Designing an antibody against CutA, mutant by mutant

The target is the bacterial divalent-cation tolerance protein CutA: MKIYLFLSTAGSEREGKKIARHLVEEGLAACVNIVPRISSFFFWEGKLAQEKEVLILGKAEGKKLNKIKGHIQSMHSYSLPEILFFKVDGGEKRYLRWVARKGGGKVQKRG

The starting binder is an antibody Fv: VH: QVQLQQPGSELVRPGASVKLSCKASGYFHRRQDIHWVKQRPGQGLEWIGNILIIFRQINYNEKFKRKATLTVDTSSNTAYMELSSLTSEDSAVYFCTVGKSDYWGQGTSVTVSS VL: DVVMTQTPLSLPVSLGDQASISCRSSQSLDQKNGLPSLHWYLQKPGQSPKLLIYKASLRSSGVPDRFSGSGSGTDFTLKISRVEAEDLGVYFCSQNLQNVQTFGGGTKLEIK

Here is the predicted structure of the unmutated complex.
Amino acid sequence: MKIYLFLSTAGSEREGKKIARHLVEEGLAACVNIVPRISSFFFWEGKLAQEKEVLILGKAEGKKLNKIKGHIQSMHSYSLPEILFFKVDGGEKRYLRWVARKGGGKVQKRG
Amino acid sequence: QVQLQQPGSELVRPGASVKLSCKASGYFHRRQDIHWVKQRPGQGLEWIGNILIIFRQINYNEKFKRKATLTVDTSSNTAYMELSSLTSEDSAVYFCTVGKSDYWGQGTSVTVSS
Amino acid sequence: DVVMTQTPLSLPVSLGDQASISCRSSQSLDQKNGLPSLHWYLQKPGQSPKLLIYKASLRSSGVPDRFSGSGSGTDFTLKISRVEAEDLGVYFCSQNLQNVQTFGGGTKLEIK
């Protein structure tokens, strides 16, 4: 059982929440946090740039990462979205087990 | 969210070139790409290519590789497509669109006429 | 290139009917991520195309839930559960597997 954090950014809170809802509803991520106001600083074309973005931070089982990447890429308004994975080296065991269970499959529905 | 402004029409002579513009109302995000699509009268849609702004990375439909040249000027927030060696078969409406075709310009009608 | 074939070419309907449009590709559009590289557009007369459905089944922003997409592999369907007047126009499917996009020939949704 390997648990990961994944990180992405979006240009708006509406977009970030849409992605987060989708990943949880599809059973790809156990939980996705939205930080609605971040400042991104970077050099672009020789100049220091700054833009306001939204941080997307989620928890999922490692076997879901390729699907998570593909779903974020598909839904994202950027053609080249930021998507990073961080392996979790440890944590509270019951929480990690919960992440593995929730990230392991879709929510079952009658019908 | 982003509006794309294209000239309504261009009248050009055979053998000439034309440079079509696509101006964003705000700015093009560096992580977006811009696509160009051709539609001849009474016909379907043909994808010409795209340009990924951050790297100026271009993918062309092979059919258009010798016909079209895509560029972007981030200082003016304008994407360009230059069509060369124009013939009557290049008479069409040309659309620009941002990202995954979420926003489309209104199109430029190019007429190649003697 | 991946060839996209739409049927029917013309689909006459009455307002309120259910409509169904088929799109078939010359090769599988499935991807490892479970999201096929198949998209649907509506173009009304004198207008630019508008994205309705992407990745076979995901609705674009602002698209009513009476539009639904389904399918996998080479066979895809767009359904409109209750056709309204603003739904009339030409529907195109497209694929962009391997960063090369091609479109179907279109299906005209029109009043009987």

Residues are numbered sequentially along each chain, not by an antibody scheme. Every structure and every effect on binding here comes from computation, not from an experiment.

At the outset, the heavy chain covers CutA's Phe42, Trp44, Tyr78 and Leu80, pairs arginines with the nearby glutamates, and hydrogen-bonds to the target backbone at Gln73 and His76. The light chain rests on a CutA helix, from Gly70 to Met75. Each mutant is built on, and compared with, the best design so far, called the template.

Is binding lost with heavy-chain Gln32→Ser? No, it is predicted to be preserved. The glutamine in CDR-H1 only grazes CutA's Ser77 and Ser79, and the shorter serine still grazes Ser79. There seems to be little to lose, and the template stays as it is.

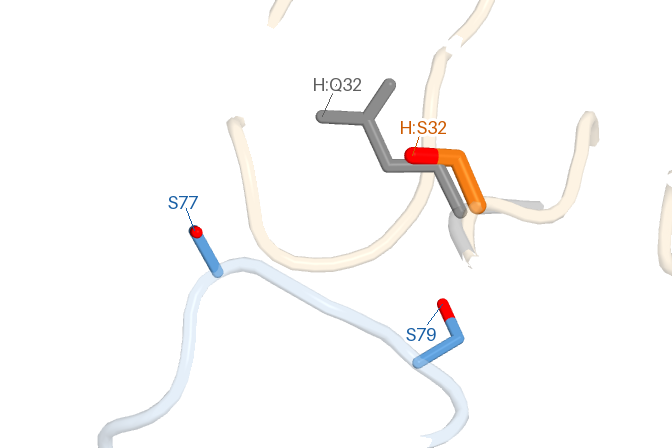
Heavy-chain Gln32→Ser, with the old side chain in gray, the new one in orange, and CutA's Ser77 and Ser79 in blue. Only one of the repeated predictions is pictured each time, with dashes for its possible hydrogen bonds; only those that persist from model to model count as bonds in the text.

Is binding worse or better with heavy-chain Phe55→Tyr plus light-chain Leu35→Asp and Ser61→Thr? Far worse, by prediction. In the template, Phe55 rests on CutA's Leu80, Leu35 lies against its His71, and Ser61 brushes its Lys18. The mutant cannot be placed reliably on the target. Making two greasy contacts more polar may be the trouble, but no single mutation can be blamed.

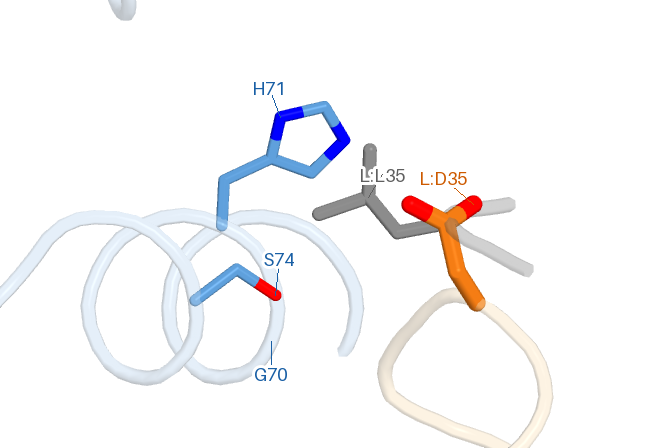
Light-chain Leu35→Asp beside CutA's Gly70, His71 and Ser74.

At a best estimate, does light-chain Leu35→Tyr strengthen, weaken or preserve binding? It weakens it, by this estimate. The tyrosine keeps the leucine's contact with CutA's His71 and also reaches the target's His22, so the contacts do not explain the decline.

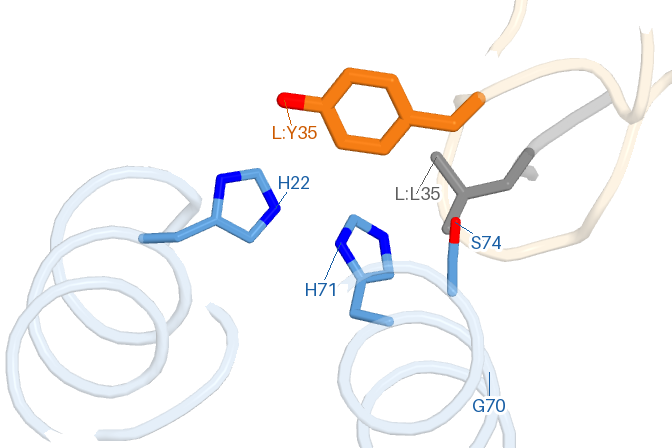
Light-chain Leu35→Tyr with CutA's His22, Gly70, His71 and Ser74.

Would adding heavy-chain Ile53→Val and light-chain Tyr54→Thr improve the template? No, the predicted change is a sideways step, and neither is kept. Valine sits against CutA's Trp44 as isoleucine does. Threonine gives up the tyrosine's packing on the target's Ser74 and Met75, which suggests that this framework ring contributes little.

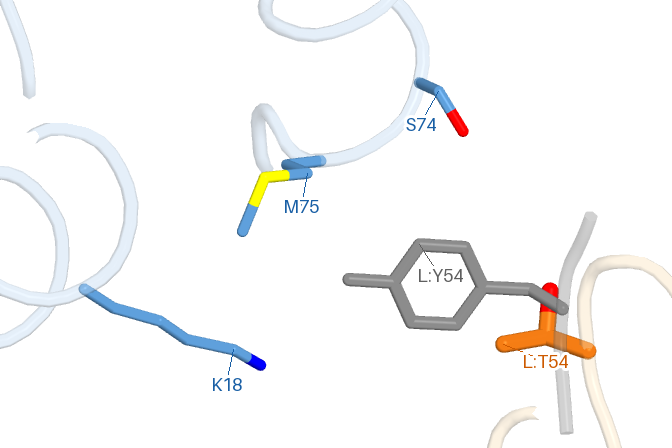
Light-chain Tyr54→Thr near CutA's Lys18, Ser74 and Met75.

Does light-chain Lys55→Tyr cost any binding? No, modelled binding holds about level. Either side chain leans on CutA's Ser74, so the charge appears dispensable. Heavy-chain Asp33 loses a backbone hydrogen bond to target Ser79, and light-chain Tyr54 slips off target Ser74, with little net effect. The template keeps its lysine.

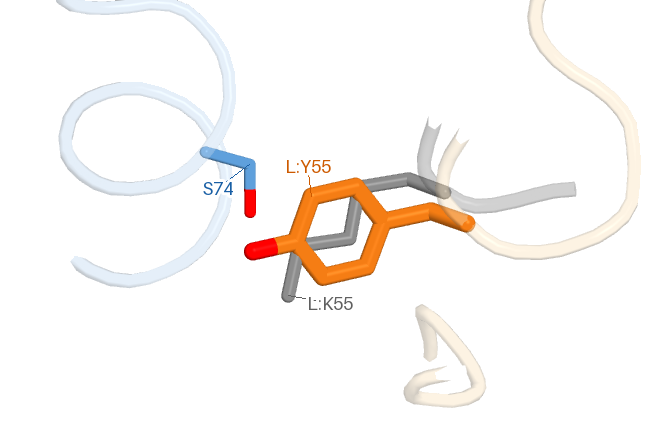
Light-chain Lys55→Tyr next to CutA's Ser74.

Is binding worse or better with heavy-chain Asp102→Arg plus light-chain Leu58→Arg and Arg59→Lys? Better, in the prediction, and this mutant becomes the template. Asp102 in CDR-H3 has no lasting contact, whereas the longer arginine donates a hydrogen bond to the backbone of CutA's Ser74. Light-chain position 58 goes from grazing target His22 to hydrogen-bonding with it, while position 59 stays out of contact.

CDR-H1 shifts too. Heavy-chain Tyr27 settles on CutA's Glu51, and both it and heavy-chain His29 bond to the backbone of target Lys52, while some hydrogen bonds to target Glu51, Tyr78 and Ser79 disappear. The credit belongs to the mutations as a group.

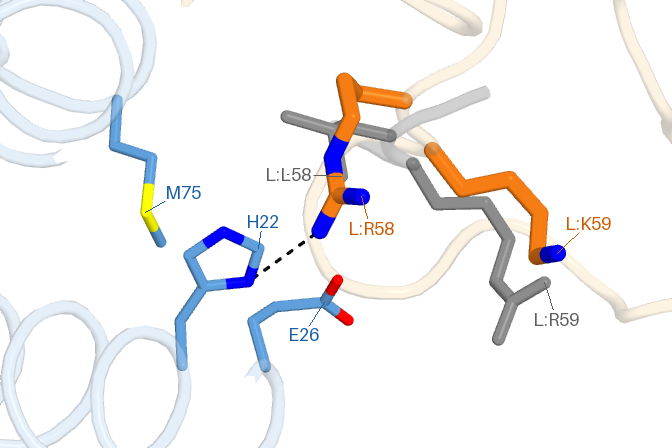
Light-chain Leu58→Arg and Arg59→Lys with CutA's His22, Glu26 and Met75.

Should we expect heavy-chain Arg30→Pro to strengthen, weaken or preserve binding? To weaken it greatly, by this estimate. Proline still packs against CutA's Phe42 and Trp44, but it has neither a charge nor a backbone NH, and both the salt bridge and the backbone hydrogen bond to target Glu51 vanish. Heavy-chain bonds to target Lys52 and Trp44 also go, and new ones elsewhere apparently cannot compensate.

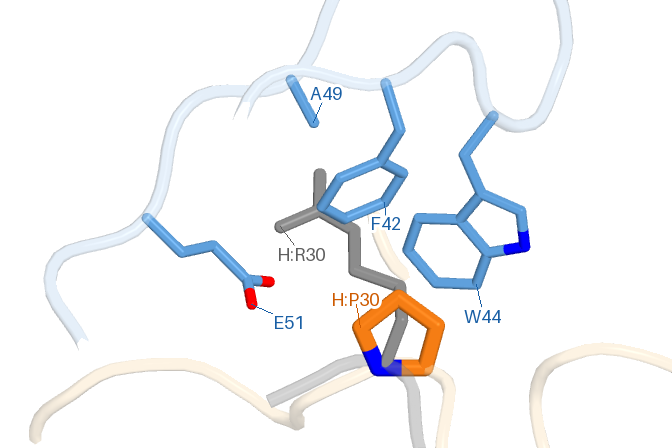
Heavy-chain Arg30→Pro among CutA's Phe42, Trp44, Ala49 and Glu51.

Would swapping the template for the light-chain Leu35→Phe and Arg58→Leu mutant improve our binder? Yes, it is a predicted improvement, and both changes carry forward. Where leucine packs only on CutA's His71, phenylalanine spreads across Gly70, His71 and Ser74 of that helix. The restored Leu58 gives up the hydrogen bond to target His22, while light-chain Lys59 gains a backbone bond to target Lys18.

A flat ring plausibly suits the open surface beside a helical glycine. Since tyrosine fares worse here, its hydroxyl may be unwelcome, although the templates differ and phenylalanine is not tested alone.

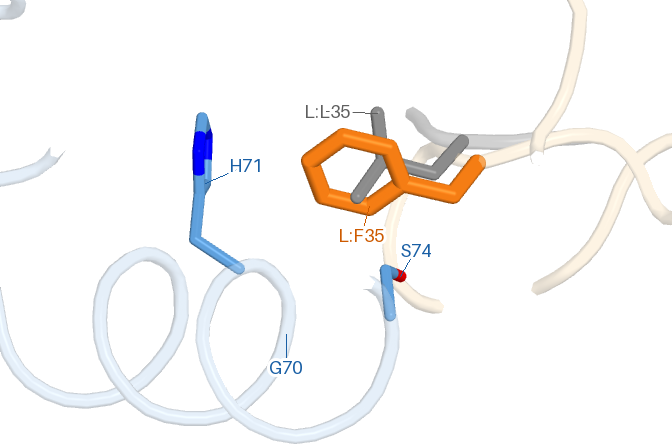
Light-chain Leu35→Phe beside CutA's Gly70, His71 and Ser74.

Is binding lost with heavy-chain His29→Asn, Ile53→Trp and Lys100→Arg? Yes, predicted binding falls steeply. In the template, His29 fits against CutA's Gly11, Glu51 and Tyr78, Ile53 meets its Trp44, and Lys100 bonds to its backbone at Gln73, His76 and Tyr78. With all three altered, no trustworthy complex emerges, and the cause stays unresolved.

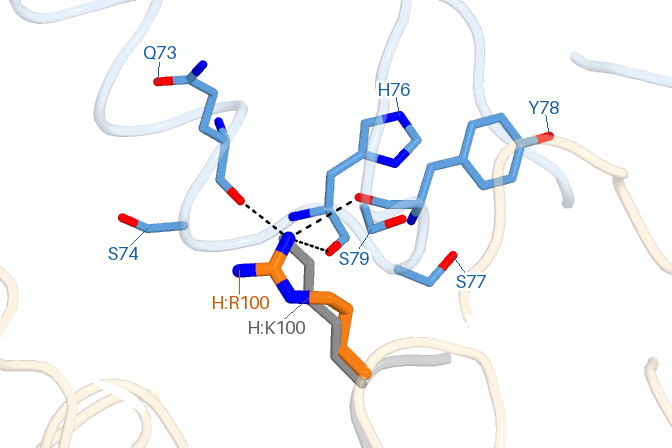
Heavy-chain Lys100→Arg with CutA's Gln73, His76, Ser77 and Tyr78.

Is binding worse or better with heavy-chain Lys100→His alone? Much worse, as computed, with no dependable placement on CutA. Lysine's flexible chain lies along target His76 and Ser77 and brings its charged tip to several backbone carbonyls at the end of the helix. A short, rigid, mostly neutral histidine probably cannot do the same.

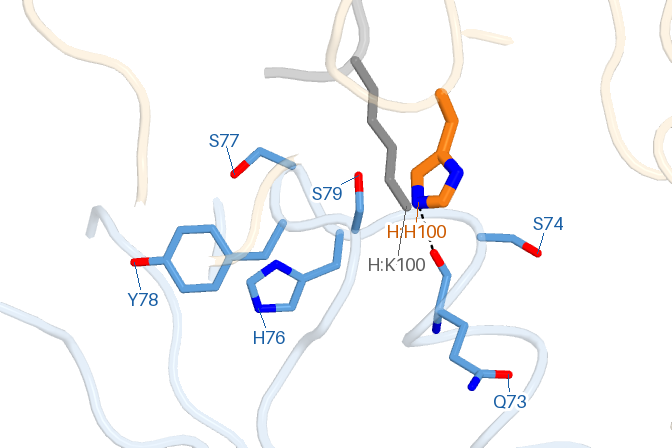
Heavy-chain Lys100→His with CutA's Gln73, His76, Ser77 and Tyr78.

What is the best estimate for light-chain Asn33→Tyr: stronger, weaker or unchanged binding? Stronger, by this estimate, and the mutant becomes the template. Asparagine only skims CutA's Gly70, Gln73 and Ser74, while tyrosine packs against Asn66 and Lys67 farther along that helix. The large ring likely helps by extending the covered surface. Nearby, light-chain Phe35 trades its packing on target Ser74 for a backbone hydrogen bond.

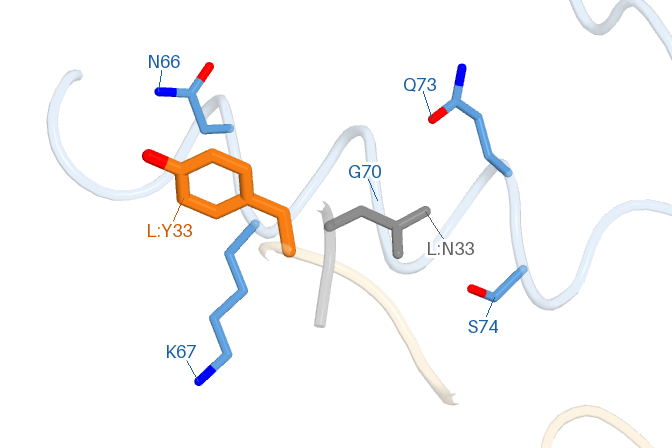
Light-chain Asn33→Tyr alongside CutA's Asn66, Lys67, Gly70, Gln73 and Ser74.

Would heavy-chain Arg56→Gly with light-chain Gly34→Asn and Ser61→Gly make a better template? No, the prediction is a large setback. Asn34 turns glancing contacts with CutA's Gly70 and Ser74 into hydrogen bonds. However, removing Arg56 erases packing on target Trp44 and Glu45 and the salt bridge to the latter, and removing Ser61 costs a hydrogen bond to target Arg14. These losses may dominate, though the asparagine could carry a cost of its own.

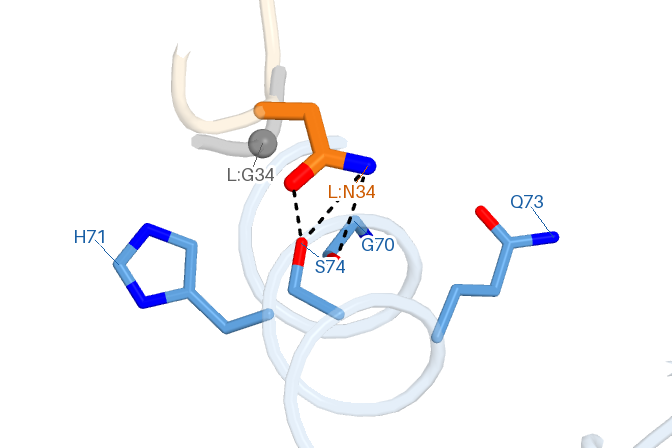
Light-chain Gly34→Asn near CutA's Gly70, His71, Gln73 and Ser74.

Is binding lost with light-chain Tyr54→Asp? Yes, modelled binding declines. The tyrosine now only brushes CutA's Lys18, Ser74 and Met75, and aspartate makes no stable contact. Heavy-chain Lys100 also loses its packing on target His76 and Ser77. Because threonine is tolerated in an earlier double mutant, the negative charge is a likelier culprit than the missing ring.

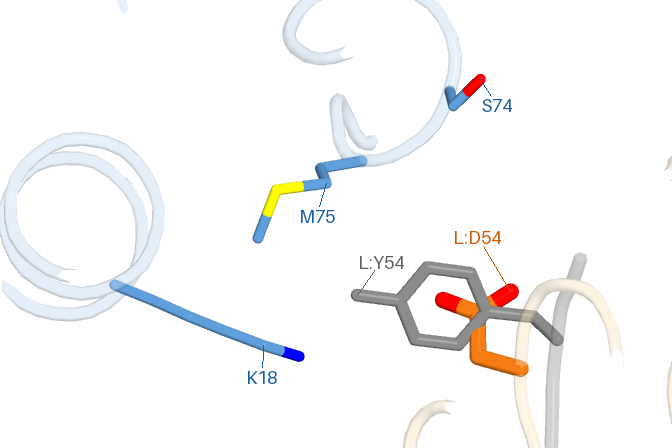
Light-chain Tyr54→Asp near CutA's Lys18, Ser74 and Met75.

On the current template, is binding worse or better with heavy-chain Arg30→Pro? Worse, the prediction says. Packing on CutA's Phe42 and Trp44 again survives, while the arginine's links to target Glu51 and the neighboring bonds to target Lys52 break. The repeat suggests that this polar network matters beyond simply covering the aromatic patch.

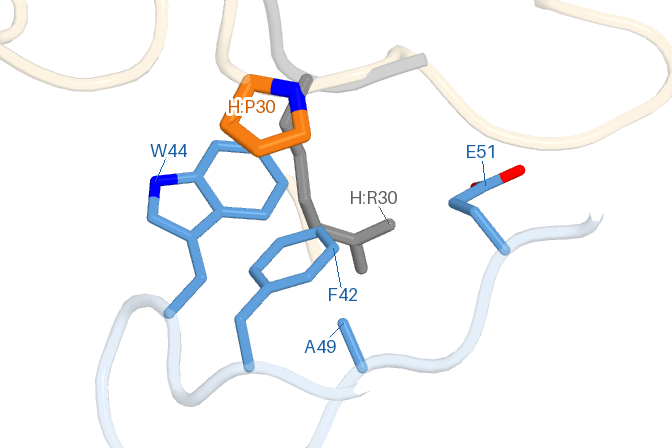
Heavy-chain Arg30→Pro with CutA's Phe42, Trp44, Ala49 and Glu51.

Are heavy-chain Ile53→Gly and Gly99→Asn plus light-chain Tyr33→Leu expected to strengthen, weaken or preserve binding? They weaken it sharply, by this estimate. The mutations remove one side chain from CutA's Trp44, add bulk near its Ser77, and replace the ring lying on its Asn66 and Lys67. The modelled complex is too uncertain to show which matters most.

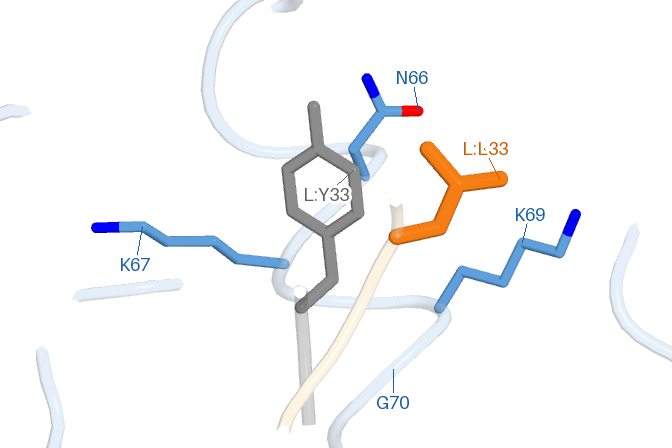
Light-chain Tyr33→Leu alongside CutA's Asn66, Lys67, Lys69 and Gly70.

The best design overall carries heavy-chain Asp102→Arg and light-chain Asn33→Tyr, Leu35→Phe and Arg59→Lys. It is predicted to bind far better than the start, with a confidently modelled interface.

Its sequence is: VH: QVQLQQPGSELVRPGASVKLSCKASGYFHRRQDIHWVKQRPGQGLEWIGNILIIFRQINYNEKFKRKATLTVDTSSNTAYMELSSLTSEDSAVYFCTVGKSRYWGQGTSVTVSS VL: DVVMTQTPLSLPVSLGDQASISCRSSQSLDQKYGFPSLHWYLQKPGQSPKLLIYKASLKSSGVPDRFSGSGSGTDFTLKISRVEAEDLGVYFCSQNLQNVQTFGGGTKLEIK

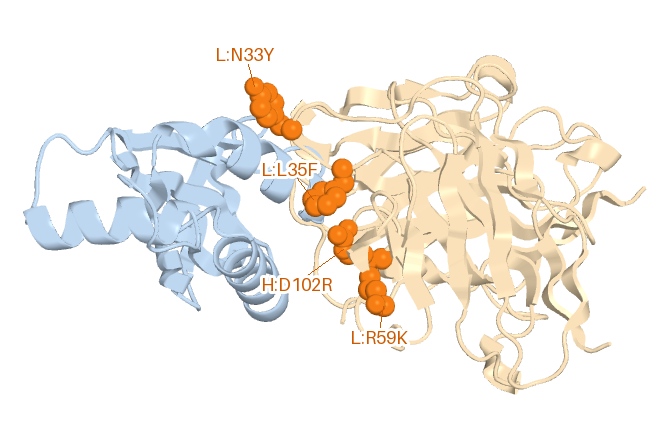
The final complex, with CutA in pale blue, the antibody in pale orange, and side chains that differ from the start as orange spheres.

So what does CutA want from a binder? On the heavy chain, the predictions favor long, positive side chains: Arg30 for target Glu51 and Lys100 for the backbone at the helix end. Arg56 at target Glu45 and Arg102 at the backbone of target Met75 fit the pattern, though neither is tested alone. Hydrophobic heavy-chain residues accompany them, with isoleucine or valine at 53 on target Trp44 and Phe55 on target Leu80.

On the light chain, the predictions favor aromatic rings along the CutA helix: tyrosine at 33 and probably phenylalanine at 35. Heavy-chain 32 and light-chain 55 show some room for change. The choices that score poorly are proline at heavy-chain 30, histidine at heavy-chain 100, tyrosine at light-chain 35 and aspartate at light-chain 54.